# Mutating a Nanobody Against an A/B Barrel Protein

## The starting design and how it sits

The target is a stress-response A/B barrel domain-containing protein from Alphaproteobacteria; the sequence shown may be one domain of it. The binder is a nanobody, a single antibody domain that usually grips its target through three loops, CDR1, CDR2 and CDR3. Every structure and every binding outcome here is computed, not measured, so whether any of these designs really binds is unknown.

Target sequence: MAIEHIVLLEKKDDATDDQTQAALAGIKSLKEKIPGVLEVKISDNITDRAPYSHGAIITMQDRETLAGYGPHPAHQEVLQLLDPVAANLVVVDIEI

Starting design: QVQLQESGGGLVQAGGSLRLSCAVSGSTFLIKAVGWYRQAPGKQREFVASIDKRGSTEYRDSVKGRFTISRDNAKNTVYLQMNSLKPEDTAVYYCNAVVMGFGIDGEDEDYWGQGTQVTVSS

Predicted starting complex, target first:
Amino acid sequence: MAIEHIVLLEKKDDATDDQTQAALAGIKSLKEKIPGVLEVKISDNITDRAPYSHGAIITMQDRETLAGYGPHPAHQEVLQLLDPVAANLVVVDIEI
Amino acid sequence: QVQLQESGGGLVQAGGSLRLSCAVSGSTFLIKAVGWYRQAPGKQREFVASIDKRGSTEYRDSVKGRFTISRDNAKNTVYLQMNSLKPEDTAVYYCNAVVMGFGIDGEDEDYWGQGTQVTVSS
């Protein structure tokens, strides 16, 4: 069963476009860097119902992929890129 | 990834007030809750108060009504206002942050500050 790792990003008021673009590129690169990551979809939030600037869906092959995702060096690099960008993250994992 | 620095401790007479501060830095977007614990000499560390991302608060029964936890997101600082202090409130007070884990079981991580001494004299 595949895992959909769902992320909503709320940006800091002072996050720059360059910082934001670097973080988004880092997230997109996870497909190529973390075994078992099958797809990375990330884009702008097109509505203003909530204070999230971006939504991401990261499709993972299985629960073992999810277990390895957090500690993986590529994911840790993304968290560092998010430091100047993210005010908040909401994360939900579902199995389909 | 998260650093915590307490301040505001000191010596105060019973009935007095103190305000503790916890400055939070690092990957603050991963923090689920910030709280205060205390440890008196010869005793185990005990929970005092916490505040989560949504602003929901929780207190140890013995401090409820006397202590108030609050947060200033602009300053990344959590406060503990301590009123009507008693000698039994004497302890080292520690700031704690619960930080989001990314494992399958969702195990969070605890981060701790160095502590600040509160001494309440009779």

Residues are numbered sequentially along each chain, not by an antibody scheme.

In the modelled complex, the nanobody sits on a patch of the target made from helix, strand and loop residues. From CDR1, S27 hydrogen-bonds to the target's D83, and F29 lies against L79, L82, D83, A86 and L89. From CDR2, K53 hydrogen-bonds to N88. From CDR3, M100 meets V91, F102 meets H75 and L79, and I104 meets R63 and L66. The patch is therefore largely greasy, with polar and charged groups around it.

Each design below mutates the incumbent, the best design so far.

## F29->I with F102->G

Q: What happens when CDR1 swaps an aromatic ring for a smaller branched chain, and CDR3 gives up its ring altogether?

A: This design is far less likely to bind, by the model, and the incumbent stays. F29 covered L79, L82, D83, A86 and L89 on the target, while F102 covered H75 and L79. With both rings gone, the model finds no placement it trusts, so there are no new contacts to read. Lost aromatic surface is a likely reason, but the pair cannot show which mutation matters more.

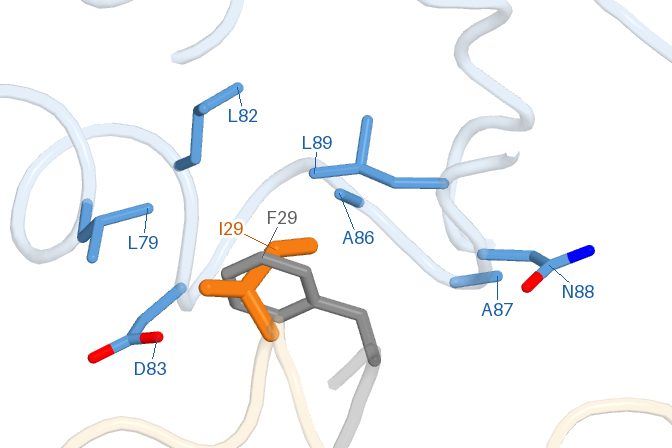
Close-up of F29->I, with the old side chain in gray, the new one in orange and target residues L79, L82, D83, A86, A87, N88 and L89 in blue. Here and below, any dashes link polar atoms that lie close in one sampled model; the description keeps to bonds found in a majority of the models.

## M100->I

Q: How does CDR3 fare when flexible methionine becomes branched isoleucine, another greasy residue?

A: Predicted binding is essentially unchanged, so the incumbent stays. M100 rests on the target's V91; I100 rests on L89 instead. One greasy contact replaces another, which probably explains the even result.

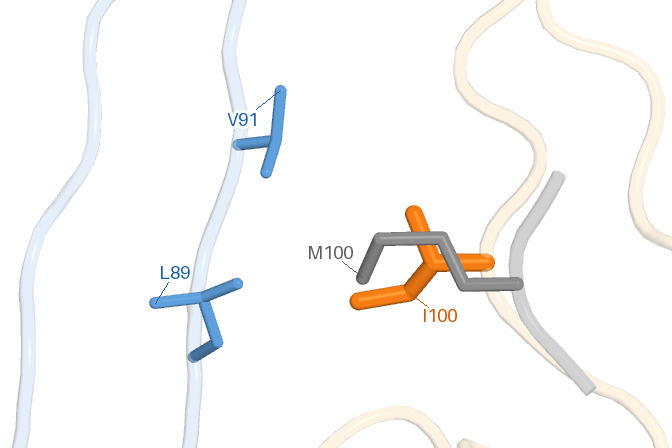
Close-up of M100->I, with target residues L89 and V91.

## K53->R

Q: Does CDR2 gain from trading lysine for arginine, which keeps the positive charge but has a larger head group?

A: The model sees no real difference, and the incumbent stays. K53 hydrogen-bonds to the target's N88. R53 keeps that bond, adds one to the backbone of A87 and lies against N88. The extra contacts bring no predicted gain, and nothing in them says why.

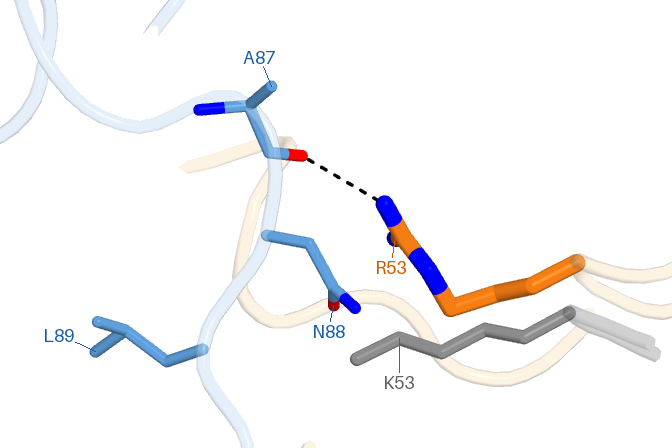
Close-up of K53->R, with target residues A87, N88 and L89.

## L30->P

Q: What does proline do in CDR1, right beside F29?

A: It is expected to hurt badly, and the incumbent stays. L30 itself makes only light contact with the target's L79 and L89, yet with P30 the model no longer settles on a trusted pose. Proline restricts the backbone, so it may disturb the shape of the loop.

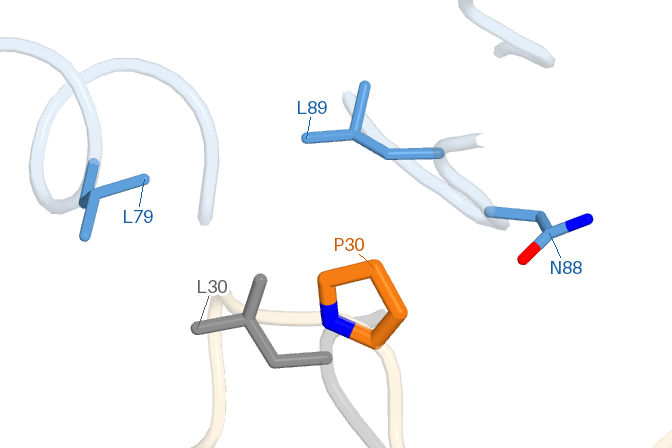
Close-up of L30->P, the variant laid onto the earlier design's pose, with target residues L79, N88 and L89.

## I104->R

Q: What if a greasy CDR3 residue becomes a long, positively charged one?

A: The mutation is predicted to stabilize the complex, and this design becomes the new incumbent. I104 lay against the target's R63 and L66. R104 instead forms a salt bridge with E64 and lies against A67. Pairing opposite charges is the likely benefit. Elsewhere, F29 now also reaches A87, K53 lies against N88, and F102 touches G70.

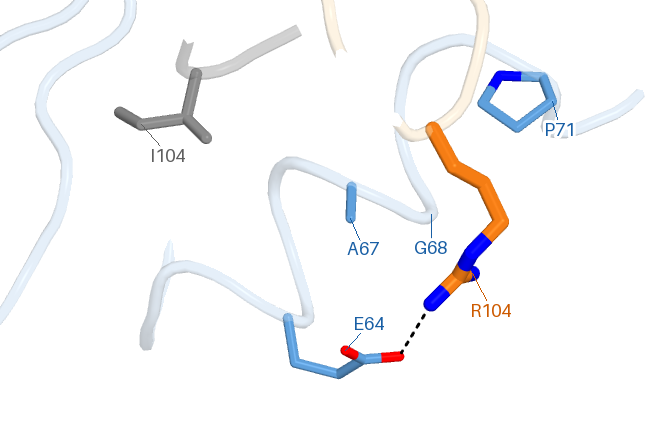
Close-up of I104->R, the old binder laid onto the new pose, with target residues E64, A67, G68 and P71.

## M100->Q

Q: Can glutamine, similar in length but polar, stand in for methionine in CDR3?

A: By the model, this design is much less likely to bind; the incumbent stays. M100 lay against the target's V91, and Q100 only grazes it. F29 also loses its contact with A87. A polar side chain is probably a poor partner for greasy V91.

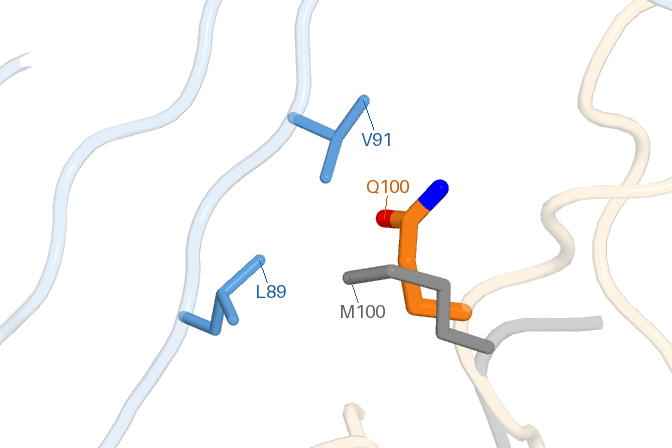
Close-up of M100->Q, with target residues L89 and V91.

## G103->L

Q: What changes when the glycine between F102 and R104 in CDR3 gains a bulky greasy side chain?

A: Predicted binding is reduced, and the incumbent is kept. G103 lightly touches the target's A67 and P71; L103 keeps only the faint touch on A67. F29 loses A87 as well. The added bulk finds no new partner, though these small changes do not fully explain the drop.

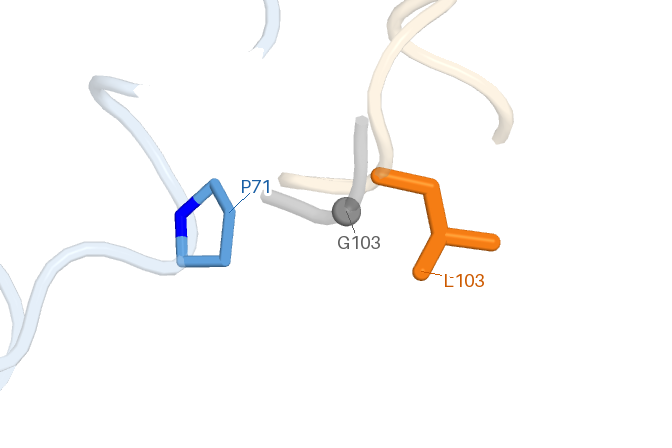
Close-up of G103->L, with target residue P71.

## R104->K

Q: Is any positive charge enough at this CDR3 position, or does the kind of side chain matter?

A: The swap is expected to hurt, so the incumbent keeps R104. That arginine pairs with the target's E64 and lies against A67, whereas K104 holds no steady contact with the target. F29 also lets go of A87 and N88. Charge alone appears not to be enough here; arginine's larger head group may help it hold on.

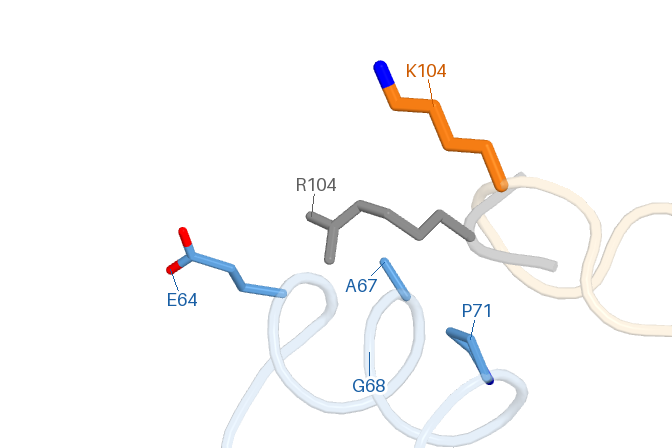
Close-up of R104->K, with target residues E64, A67, G68 and P71.

## K53->W with F102->Y

Q: What follows when CDR2 trades its charge for a large ring while the CDR3 ring gains a hydroxyl?

A: Together, these mutations are predicted to destabilize the complex strongly, and the incumbent stays. K53 hydrogen-bonded to the target's N88 and lay against it; W53 merely brushes it. Y102 keeps F102's contacts with G70, H75 and L79, adds packing and a hydrogen bond to H5, and pairs backbone to backbone with G70. The visible loss is at 53, but the pair cannot assign the blame.

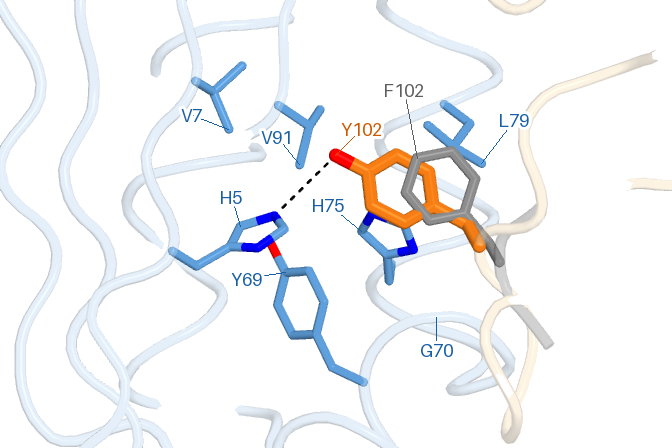
Close-up of F102->Y, with target residues H5, V7, Y69, G70, H75, L79 and V91.

## L30->Y

Q: Could a larger, aromatic residue at position 30 of CDR1 make more of the surface nearby?

A: The model rates this design far less likely to bind, and the incumbent stays. L30 barely meets the target's L89, while Y30 lies against L79. Against that gain, F29 loses N88. These contacts do not account for so large a drop.

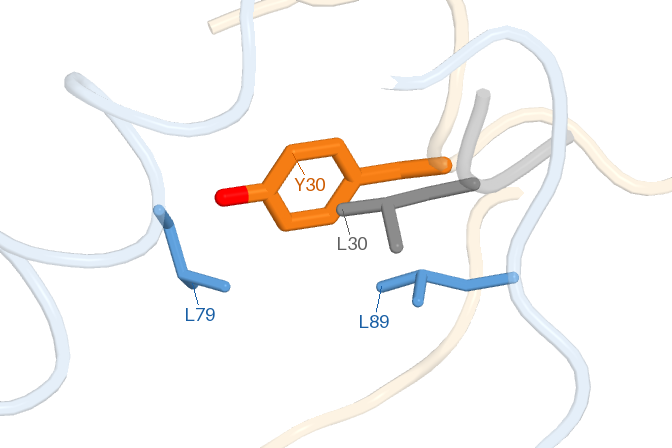
Close-up of L30->Y, with target residues L79 and L89.

## F102->W

Q: What does a still larger ring do at position 102 in CDR3?

A: Predicted binding is improved, and this design takes over as the incumbent. F102 covered the target's G70, H75 and L79. W102 keeps all three and adds H5, Y69 and V91. Its broader aromatic surface probably suits this mostly greasy area.

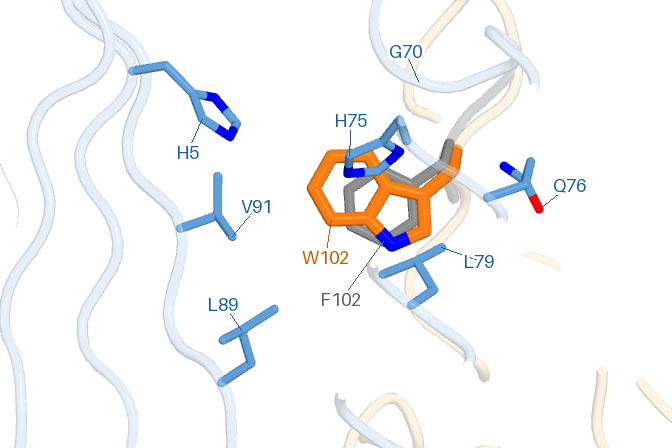
Close-up of F102->W, with target residues H5, G70, H75, Q76, L79, L89 and V91.

## S27->T with F29->Y

Q: How do two modest changes in CDR1 work out, one adding a methyl group and the other a hydroxyl?

A: The pair is less likely to bind, by the model, so the incumbent stays. S27 hydrogen-bonded to the target's D83, which T27 only grazes. Y29 gains hydrogen bonds to D83 and to the backbone of L79, but no longer packs against L79 and L82. The new polar contacts may not repay the lost greasy ones, though the two mutations cannot be separated.

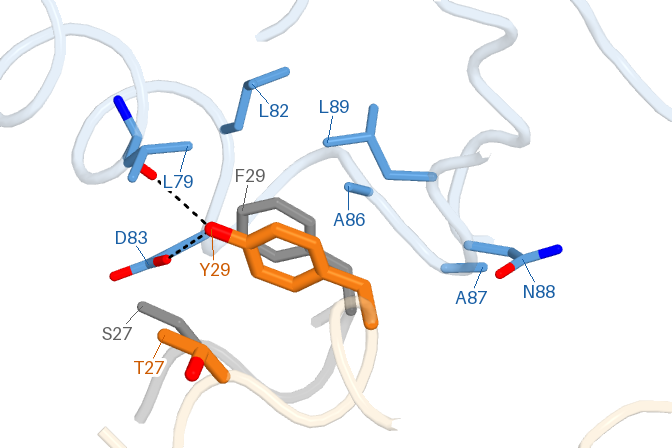
Close-up of F29->Y and S27->T, with target residues L79, L82, D83, A86, A87, N88 and L89.

## S27->R with F29->W

Q: What if the same two CDR1 positions take a positive charge and a larger ring?

A: This combination is expected to help, and it becomes the new incumbent. Where S27 hydrogen-bonded to the target's D83, R27 forms a salt bridge with it and lies against L79. W29 keeps most of F29's packing, loses N88 and adds a hydrogen bond to D83. M100 and W102 both gain L89. Opposite charges at D83 plausibly contribute, but the credit belongs to the pair.

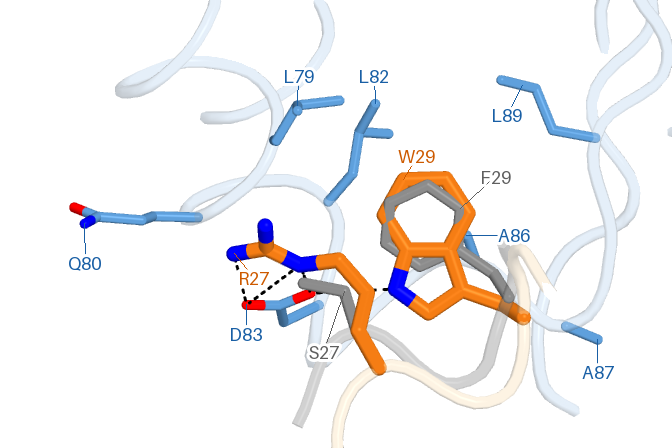
Close-up of F29->W and S27->R, with target residues L79, Q80, L82, D83, A86, A87 and L89.

## L30->F

Q: Does phenylalanine, a ring without a hydroxyl, suit position 30 in CDR1?

A: The complex is predicted to be strongly destabilized, and the incumbent stays. F30 lies against the target's V91, where L30 only skimmed L89. Meanwhile neighboring W29 loses L79, A87 and its hydrogen bond to D83, gaining N88 and a hydrogen bond to the backbone of A86. The bulkier neighbor may be displacing W29.

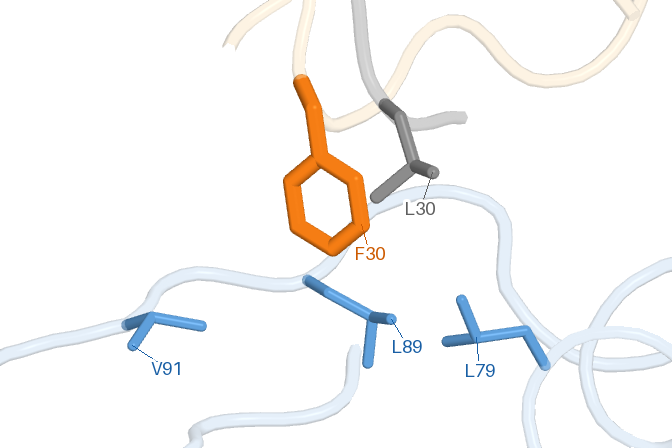
Close-up of L30->F, with target residues L79, L89 and V91.

## R27->I with L30->R

Q: Can the positive charge in CDR1 move from position 27 to position 30?

A: Predicted binding is sharply reduced, so the incumbent stays. R30 does take over the salt bridge with the target's D83 and the packing on L79, and I27 still lies against D83. However, W29 loses A87, and M100 loses both L89 and V91. Keeping the charge pair is evidently not sufficient if greasy contacts go, though the two mutations cannot be told apart.

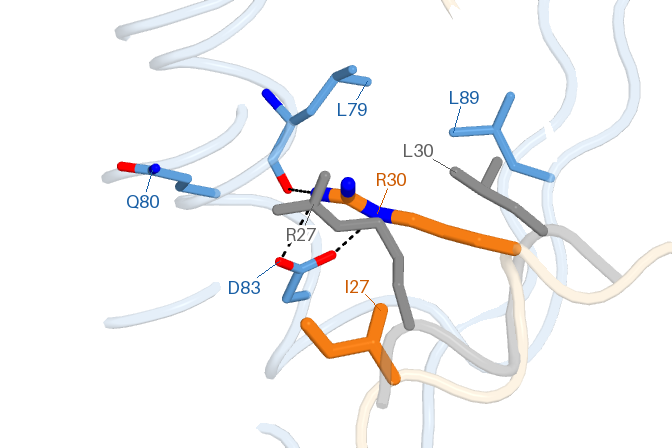
Close-up of R27->I and L30->R, with target residues L79, Q80, D83 and L89.

## R104->I

Q: With the other loop positions now changed, how does isoleucine compare at position 104 in CDR3?

A: It is less likely to bind, by the model, and the incumbent keeps R104. I104 lies against the target's R63, L66 and A67, but the salt bridge with E64 is gone, and M100 loses L89. Losing the charge pair is the likely cost, in line with the gain seen when arginine first arrived.

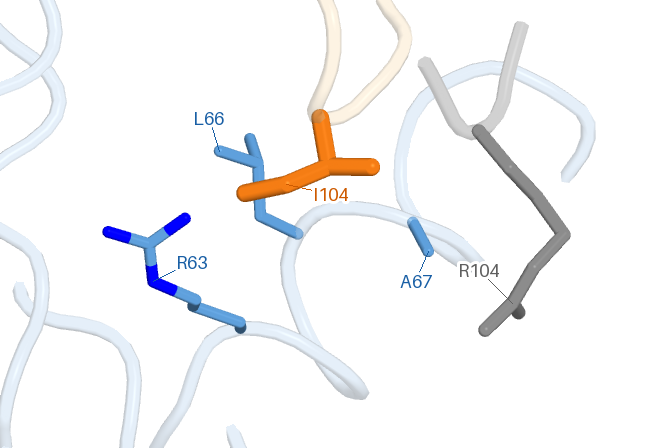
Close-up of R104->I, the old binder laid onto the new pose, with target residues R63, L66 and A67.

## W102->Y

Q: What does tyrosine do at position 102, tested this time on its own?

A: The mutation is expected to hurt a great deal, and the incumbent stays. Y102 gains a hydrogen bond to the target's H5, contact with Y69 and a backbone hydrogen bond to Q76. It gives up L89 and V91, and R104 loses A67. Tyrosine's smaller, more polar ring probably covers the greasy surface less well.

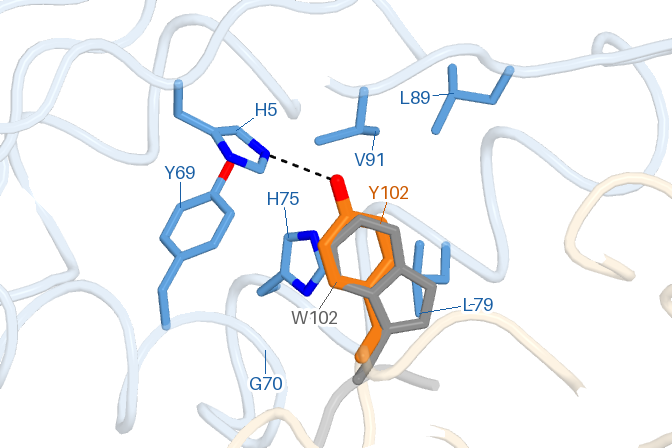
Close-up of W102->Y, with target residues H5, Y69, G70, H75, L79, L89 and V91.

## The final design

The last incumbent is the best design overall. It carries S27->R, F29->W, F102->W and I104->R, and the model rates it far more likely to bind than the starting design, with a confidently predicted interface.

Final design: QVQLQESGGGLVQAGGSLRLSCAVSGRTWLIKAVGWYRQAPGKQREFVASIDKRGSTEYRDSVKGRFTISRDNAKNTVYLQMNSLKPEDTAVYYCNAVVMGWGRDGEDEDYWGQGTQVTVSS

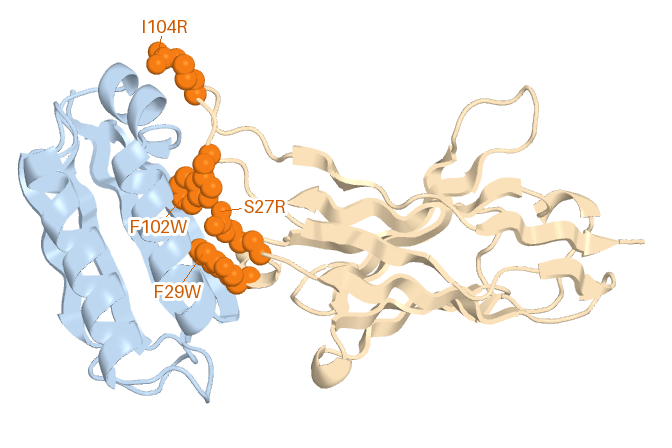
The whole final complex, with the target in pale blue, the binder in pale orange and the side chains that differ from the start as orange spheres.

## What this target wants from a binder

The predictions favor a broad aromatic residue at 102: tryptophan does better than phenylalanine or tyrosine over the target's H5, H75, L79, L89 and V91. At 104 they favor arginine, which reaches E64; isoleucine lacks the charge, and lysine fails to hold a contact.

In CDR1, arginine at 27 with tryptophan at 29 is the favored combination, joining a charge for D83 to a wide greasy surface for L79, L82 and L89. The two were only improved together, so their separate shares remain open.

Position 100 wants a greasy side chain near L89 and V91: methionine and isoleucine come out level, and glutamine far behind. At 53, lysine and arginine are equally good partners for N88. Tryptophan there looks doubtful, but it was tried only alongside another mutation.

The predictions also advise leaving some residues alone. L30 touches little, yet proline, tyrosine and phenylalanine each cost a great deal, as did arginine when paired with the loss of R27. G103 is better left small than made leucine. Above all, a new hydrogen bond or salt bridge is no bargain, by these predictions, if it costs the greasy contacts at the center of the interface.